# Antibody mutations against a Listeria DUF2187 protein

The target is a DUF2187 domain-containing protein from Listeria.

Target sequence: MSIRPGDKVEVQDRAGVEKYVIDGEIYTVIKLYESGMLQIQDNDGFSKIFIPRNQVKKVMEDVNRY

Starting antibody Fv, numbered sequentially along each chain: VH: QVQLQESGPGLVKPSETLSLTCTVSGGSISSSDYIWGWIRQPPGKGLEWIGSINPSGYPSYNPSLKSRVTISVDTSKNQFSLKMNSMTAADTAVYYCARIIGSDDDDSSGQTTAYIDYWGQGTLVTVSS VL: QSALTQPPSVSGAPGQRVAISCTGSSAIDISFYGVHWYQQLPRTAPKLLIYGNKNRASGVPDRFSGSQSGTSASLVITGLQPEDEADYFCQSYDSSLRLLVFGTGTKVTVL

Co-folded model of the target and the binder:
């Protein structure tokens, strides 16, 4: 599945971002980079995180949880 | 010039629900640029973020309060609201509504987290024991 | 409750310089999230003073300045004025609890 800006993702591997990402939380994709990196944001709008595409999984979720 | 005005009862009985409304003037609550939040300050003490609602309409809450807090928006009235169940004396505080600017990564110093650019005047809520 | 650490009080005579520290932690990583500052005059709402470590909000005099390095941030007031007597709060983000977090507050007293 391709990932696009606005998609919801769940982090599968926190390597390199352990301080900033919580397991089980849903994030929104803000940007995609040709390098294979994503910028993701939590739903509160307070934190933006730079993470490799291969460390997340796209989710199809109708309701956000915190 | 944006202004925020809290309204609601100043006195709440223990175990009852606090209901506050913030009326936004000089700007639109529907703007995709802003997050709308509630912050409280017990008398003589520090500031505590209660929760906020993002431009997509999704609320976020302080984990310590999450089970009893609801934040909602009424776009037709240009208002957002706070409900807090099961009030106790520990909840006595000045309650502020706030306009929040979300995190920004275009700053020369890297990312900056969200901050409050406008505060309401605050309303004292006393929980009678 | 999560909080950034600030000294409880600082004081100075008119015209002097005072500095207020704000210290983060591993959970409150101010080098990654930056620091914002608010001034709260007696019996009033807070107002934004400094955002993004060093940027003055509109109408804030240039005698207020902010900086951030390592695990600490600083608000400096030069040319201290009687009207600067207030409480000052820093603010950042606690990534472990996912909440906006404020400092413990510093009372500035003008002697």
């Amino acid at each position: 599945m391709s990932i696009r800006p606005g998609d919801k993702v769940e982090v599968q591997d926190r390597a390199g971002v352990e301080k900033y990402v919580i397991d089980g939380e849903i994030y929104t994709v803000i940007k995609l980079y040709e390098s294979g990196m994503l910028q993701i944001q939590d739903n509160d709008g307070f934190s933006k995180i730079f993470i490799p595409r291969n460390q997340v999984k796209k989710v199809m979720e109708d309701v956000n949880r915190y | 010039q944006v202004q925020l005005q809290e309204s609601g009862p100043g006195l709440v009985k223990p175990s009852e629900t606090l209901s506050l409304t913030c009326t936004v003037s000089g700007g639109s609550i529907s703007s995709s640029d802003y997050i709308w939040g509630w912050i409280r300050q017990p008398p003589g003490k520090g500031l505590e973020w209660i929760g906020s609602i993002n431009p997509s309409g999704y609320p976020s809450y302080n984990p310590s309060l999450k089970s009893r807090v609801t934040i909602s928006v009424d776009t037709s009235k240009n208002q957002f609201s706070l409900k807090m169940n099961s009030m106790t004396a520990a909840d006595t505080a000045v309650y502020y509504c706030a306009r929040i600017i979300g995190s920004d990564d275009d700053d020369s110093s890297g990312q900056t987290t969200a901050y409050i650019d406008y505060w309401g005047q605050g309303t004292l809520v006393t929980v009678s024991s | 409750q999560s909080a950034l650490t600030q000294p409880p009080s600082v004081s100075g005579a008119p015209g002097q310089r005072v500095a207020i520290s704000c210290t983060g932690s591993s959970a409150i990583d101010i080098s990654f999230y930056g620091v914002h500052w608010y001034q709260q005059l007696p019996r009033t709402a807070p107002k934004l003073l400094i955002y993004g470590n060093k940027n003055r909000a509109s109408g804030v005099p240039d005698r207020f300045s902010g900086s951030q390095s390592g695990t600490s941030a600083s608000l400096v007031i030069t040319g201290l004025q009687p009207e600067d007597e207030a409480d000052y709060f820093c603010q950042s983000y606690d990534s472990s609890l996912r909440l906006l977090v404020f400092g413990t507050g510093t009372k500035v007293t003008v002697l």

All structures and binding effects described here were predicted by computation, not measured.

## Step 1: heavy-chain T112S

Heavy-chain Thr112, in CDR-H3, had no stable contact with the target. Removing its methyl group to give serine was predicted to be damaging. Serine made no lasting contact either, although heavy-chain Ile35 gained packing against target Phe46. These contacts did not explain the decline, and the starting antibody remained the working design.

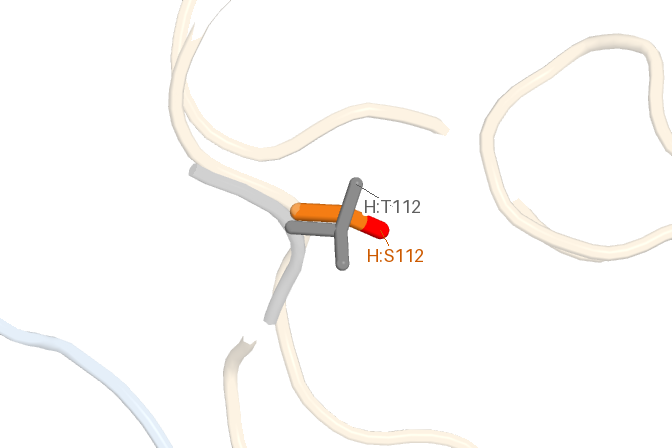
Heavy-chain T112S, with the old side chain gray and the new one orange; target residues, blue in close-ups, are too distant to appear here. In every panel, a dashed line is a polar contact in that particular model; the text goes by what most predictions agree on, which may be fewer bonds.

## Step 2: heavy-chain S109Q

Heavy-chain Ser109, also in CDR-H3, did not engage the target consistently. Glutamine was predicted to be tolerated, leaving computed binding about level. The longer side chain found no regular partner, which probably explains why it mattered so little. Serine stayed.

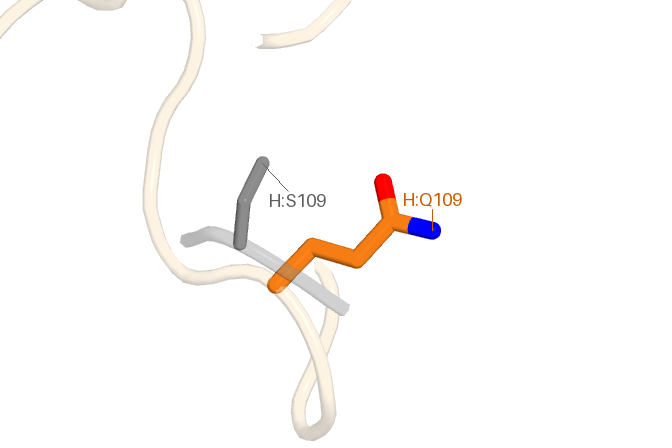
Heavy-chain S109Q, with no target residue near enough to be drawn.

## Step 3: heavy-chain G102N

In CDR-H3, heavy-chain Gly102 only grazed target Gly45. Computed binding went down with asparagine, and the mutation was dropped. The variant had no reliable pose from which to read contacts. Glycine fits tight spaces and allows unusual backbone angles, and the loop may have needed either property.

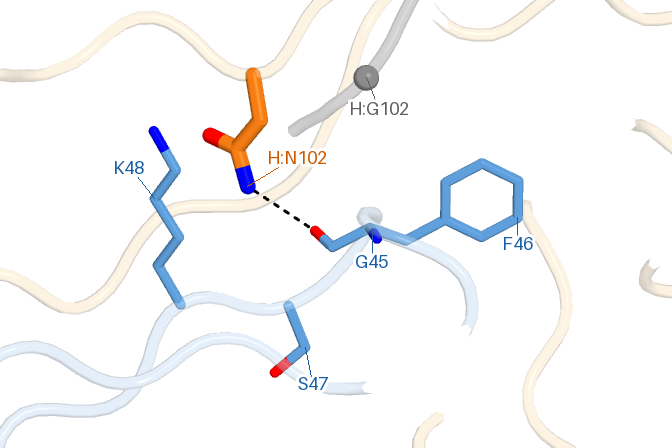
Heavy-chain G102N beside target Gly45, Phe46, Ser47 and Lys48.

## Step 4: heavy-chain Q111N

Heavy-chain Gln111, in CDR-H3, lay against target Lys48 and hydrogen-bonded to its backbone. Shortening it to asparagine was predicted to be advantageous, and the variant became the working design.

The pose shifted, and Asn111 bonded to the backbone of target Phe50. Heavy-chain Thr112 formed a backbone-to-backbone hydrogen bond with target Lys48, the backbone of heavy-chain Gly102 bonded to target Gln41, and heavy-chain Ile35 packed against target Phe46. Meanwhile, heavy-chain Ser103 lost its bonds to target Gln41 and Gly45. The shorter amide plausibly let the loop settle along the target strand that includes Lys48 and Phe50.

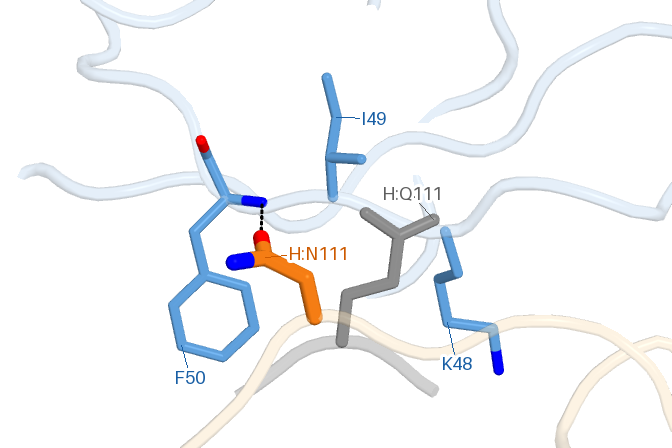
Heavy-chain Q111N near target Lys48, Ile49 and Phe50, with the old binder overlaid on the new pose.

## Step 5: heavy-chain N111H

The new heavy-chain Asn111, bonded to the backbone of target Phe50, was next changed to histidine. This was expected neither to help nor to hurt appreciably. Histidine preserved the bond and added packing against target Ile49 and Phe50, but heavy-chain Gly102 lost its bond to target Gln41. Gain and loss may have cancelled, and Asn111 was retained.

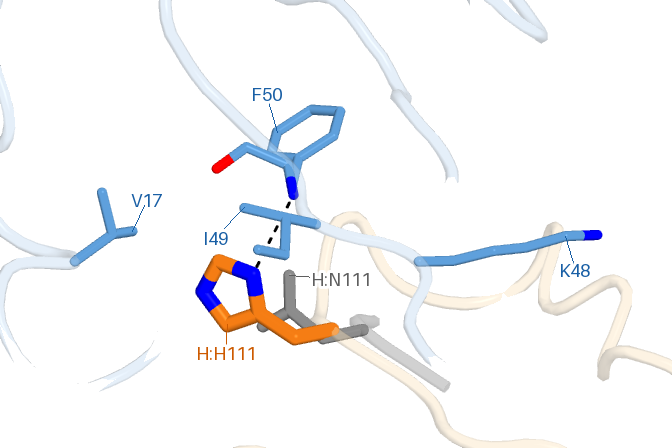
Heavy-chain N111H among target Val17, Lys48, Ile49 and Phe50.

## Step 6: heavy-chain G102L

Leucine replaced heavy-chain Gly102, whose backbone now bonded to target Gln41. Computed binding went down sharply, so glycine stayed.

Leu102 packed against target Gln41, Phe46, Ser47 and Lys48. Heavy-chain Tyr58 also gained packing with target Asn43 and Asp44, and light-chain Tyr93 bonded to target Asp42. However, the backbone bond to Gln41 disappeared, as did the bond between light-chain Tyr33 and target Ser47. Since polar asparagine had also fared worse, side-chain bulk or lost flexibility was the likely problem. Extra contacts need not mean a better fit.

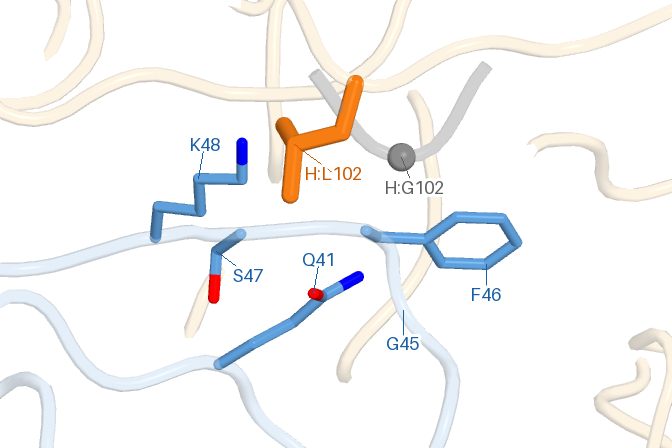
Heavy-chain G102L with target Gln41, Gly45, Phe46, Ser47 and Lys48.

## Step 7: light-chain R98N

Light-chain Arg98, in CDR-L3, formed salt bridges with target Glu25 and Asp44. Asparagine in its place was predicted to be severely damaging and was rejected. No dependable pose emerged, but a short, neutral amide presumably could not supply the reach or charge that these acidic loop residues favored.

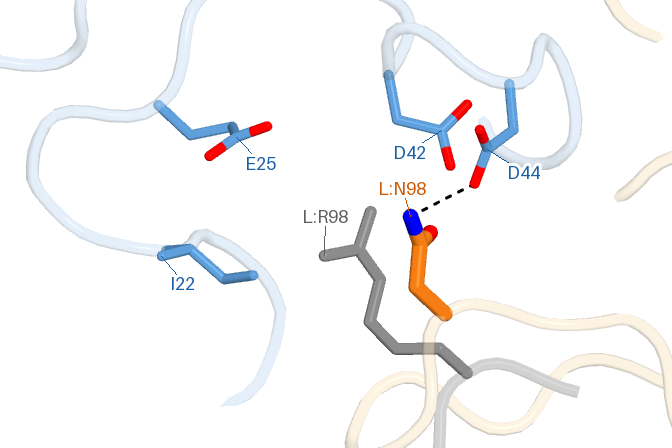
Light-chain R98N near target Ile22, Glu25, Asp42 and Asp44.

## Step 8: light-chain R98M

Methionine was then tried in place of the same salt-bridging light-chain Arg98. It was expected to hurt greatly, and arginine was kept. The pose was again uncertain. Methionine offers much of arginine's length without its charge, so the two mutations together suggested that the positive, hydrogen-bonding tip mattered.

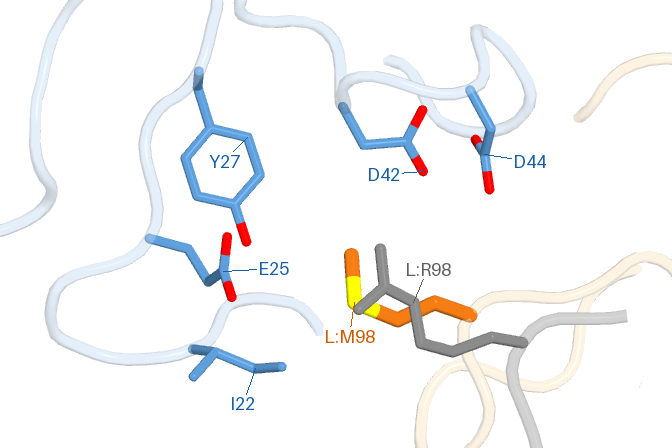
Light-chain R98M near target Ile22, Glu25, Tyr27, Asp42 and Asp44.

## Step 9: heavy-chain Y58D

Heavy-chain Tyr58, in CDR-H2, merely brushed target Asn43 and Asp44. With aspartate, computed binding went down steeply, and the working design was unchanged. The antibody adopted a different pose in which Asp58 had no stable target contact. Repulsion from the acidic loop around target Asp44 was one possible cause; loss of the ring's support for CDR-H2 was another.

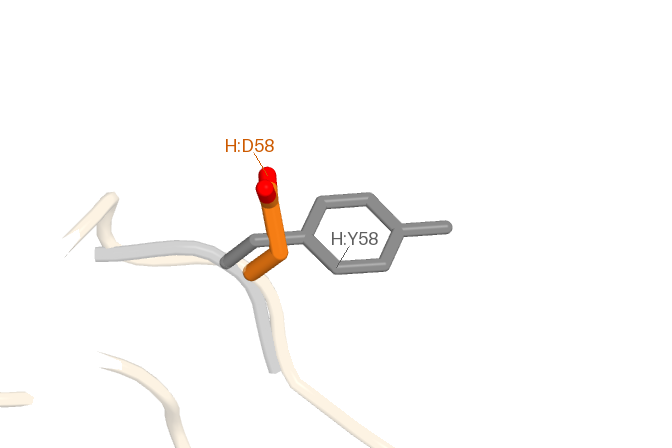
Heavy-chain Y58D, with the old binder overlaid on the new pose and no target residue close enough to show.

## Step 10: heavy-chain N54S

Also in CDR-H2, heavy-chain Asn54 hydrogen-bonded to the backbone of target Asn43. Serine was predicted to be highly damaging and was not adopted. The complex could not be modelled with confidence. Serine can form hydrogen bonds too, but it may have been too short to make this one.

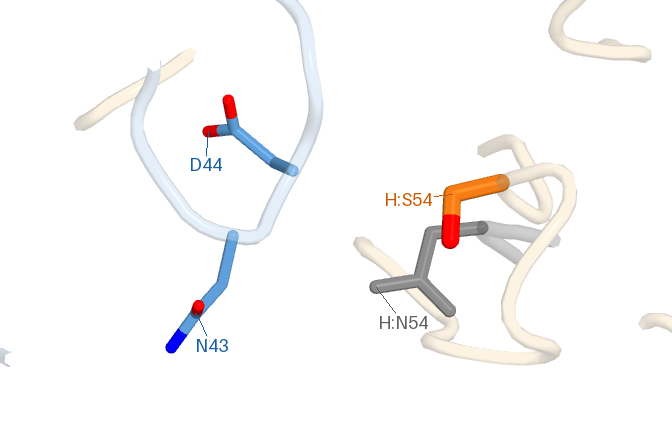
Heavy-chain N54S beside target Asn43 and Asp44.

## Step 11: light-chain Y33R

Light-chain Tyr33, in CDR-L1, rested against target Tyr20 and Ser47 and hydrogen-bonded to the latter. Arginine was expected to hurt badly, so tyrosine remained. Although the variant gave no trustworthy pose, a flexible, charged chain was probably a poor substitute for a flat ring that both packed and positioned a hydroxyl.

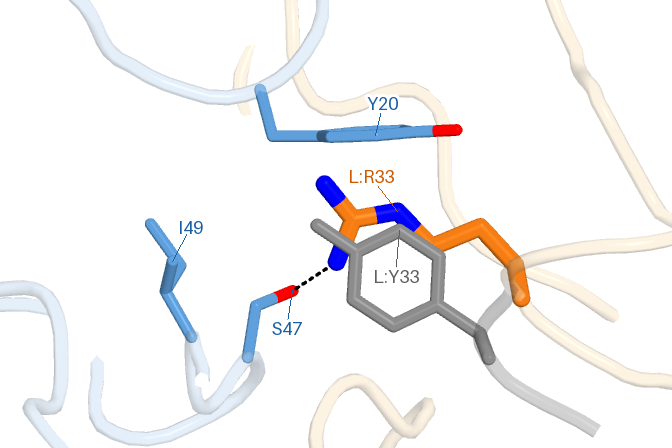
Light-chain Y33R with target Tyr20, Ser47 and Ile49.

## Step 12: heavy-chain A114V

Heavy-chain Ala114, in CDR-H3, packed against target Phe46, and their backbones were hydrogen-bonded. Valine sent computed binding far down and was discarded. Its placement was unresolved, but a branched side chain may have crowded Phe46 and disrupted the close backbone pairing.

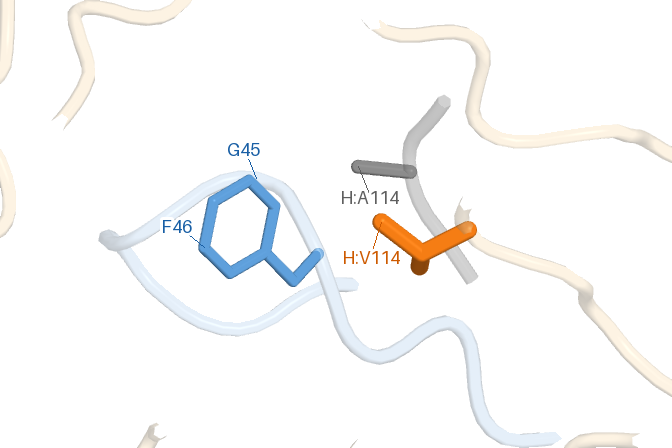
Heavy-chain A114V beside target Gly45 and Phe46.

## Step 13: heavy-chain T112S

Serine was tried again at heavy-chain Thr112, whose backbone had paired with that of target Lys48 since step 4. Computed binding went up, and this variant became the working design.

Ser112 kept the same backbone bond, so the contacts offered no direct explanation. Losing the methyl group may have eased the fit in the shifted pose. The mutation had been predicted to hurt before Q111N, which illustrated how an effect can depend on neighboring residues.

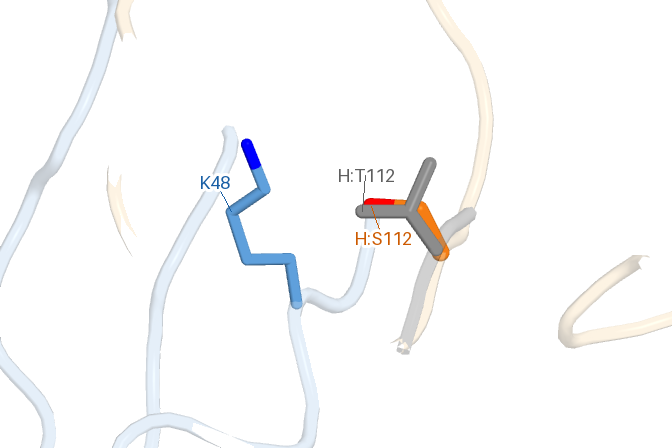
Heavy-chain T112S next to target Lys48.

## Step 14: heavy-chain T113S

The adjacent CDR-H3 residue, heavy-chain Thr113, hydrogen-bonded to the backbone of target Phe46. Serine here was predicted to be very damaging, and threonine was retained. Ser113 lost the bond and made only glancing contact with Phe46, although heavy-chain Ser52 gained packing against that residue. Threonine's methyl group probably helped hold its hydroxyl in bonding position.

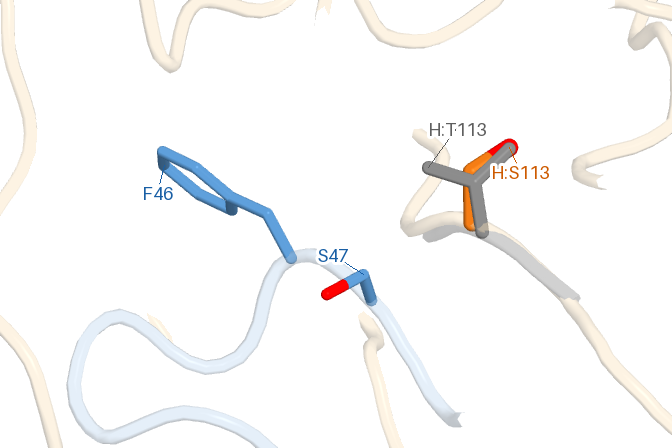
Heavy-chain T113S beside target Phe46 and Ser47.

## Step 15: light-chain Y33D

Aspartate replaced light-chain Tyr33, the ring that contacted target Tyr20 and Ser47. This was expected to hurt severely and was not kept. No convincing pose was found. With both a positive and a negative replacement faring poorly, the likely common cause was the loss of tyrosine's packing and hydrogen bond.

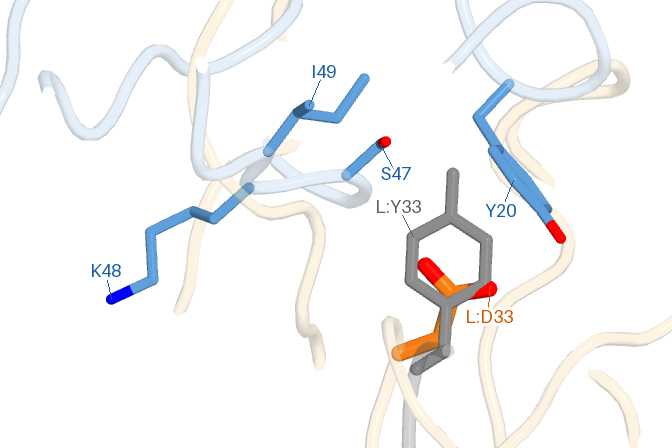
Light-chain Y33D overlaid on the earlier design's pose, with target Tyr20, Ser47, Lys48 and Ile49.

## The final design

The best design carried heavy-chain Q111N+T112S. Its computed binding was far better than that of the starting antibody, and its interface was modelled with moderate confidence.

Final sequence: VH: QVQLQESGPGLVKPSETLSLTCTVSGGSISSSDYIWGWIRQPPGKGLEWIGSINPSGYPSYNPSLKSRVTISVDTSKNQFSLKMNSMTAADTAVYYCARIIGSDDDDSSGNSTAYIDYWGQGTLVTVSS VL: QSALTQPPSVSGAPGQRVAISCTGSSAIDISFYGVHWYQQLPRTAPKLLIYGNKNRASGVPDRFSGSQSGTSASLVITGLQPEDEADYFCQSYDSSLRLLVFGTGTKVTVL

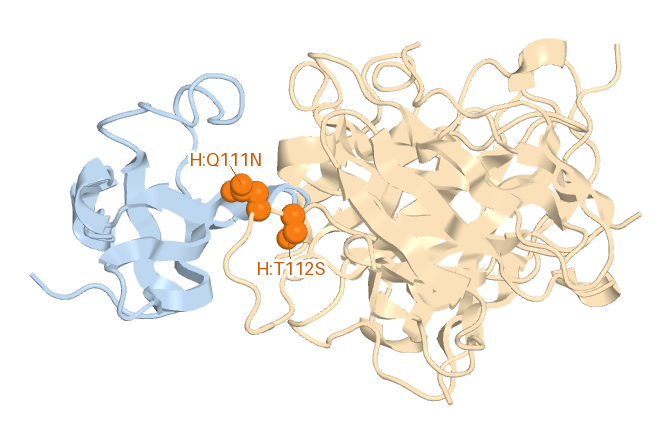
The final complex, with the target pale blue, the binder pale orange and the side chains that differ from the start shown as orange spheres.

## What the predictions favor

The predictions favored a CDR-H3 that hydrogen-bonded along the target backbone at Phe46, Lys48 and Phe50. In the heavy chain, this meant asparagine or histidine at 111, serine at 112 once Asn111 was present, threonine at 113, and minimal bulk at Gly102 and Ala114. Heavy-chain Ile35 and Trp49 and light-chain Tyr93 and Leu100 also surrounded target Phe46 with hydrophobic surface, though they were never varied.

Around this core, the preferred residues were light-chain Tyr33 against target Tyr20 and Ser47, positively charged light-chain Arg98 facing target Glu25 and Asp44, and heavy-chain Asn54 reaching the backbone of target Asn43.

The predictions argued against enlarging heavy-chain Gly102 or Ala114, trimming heavy-chain Asn54 or Thr113 to serine, and placing aspartate at heavy-chain 58. They also disfavored neutralizing light-chain Arg98 or exchanging light-chain Tyr33 for a charged residue.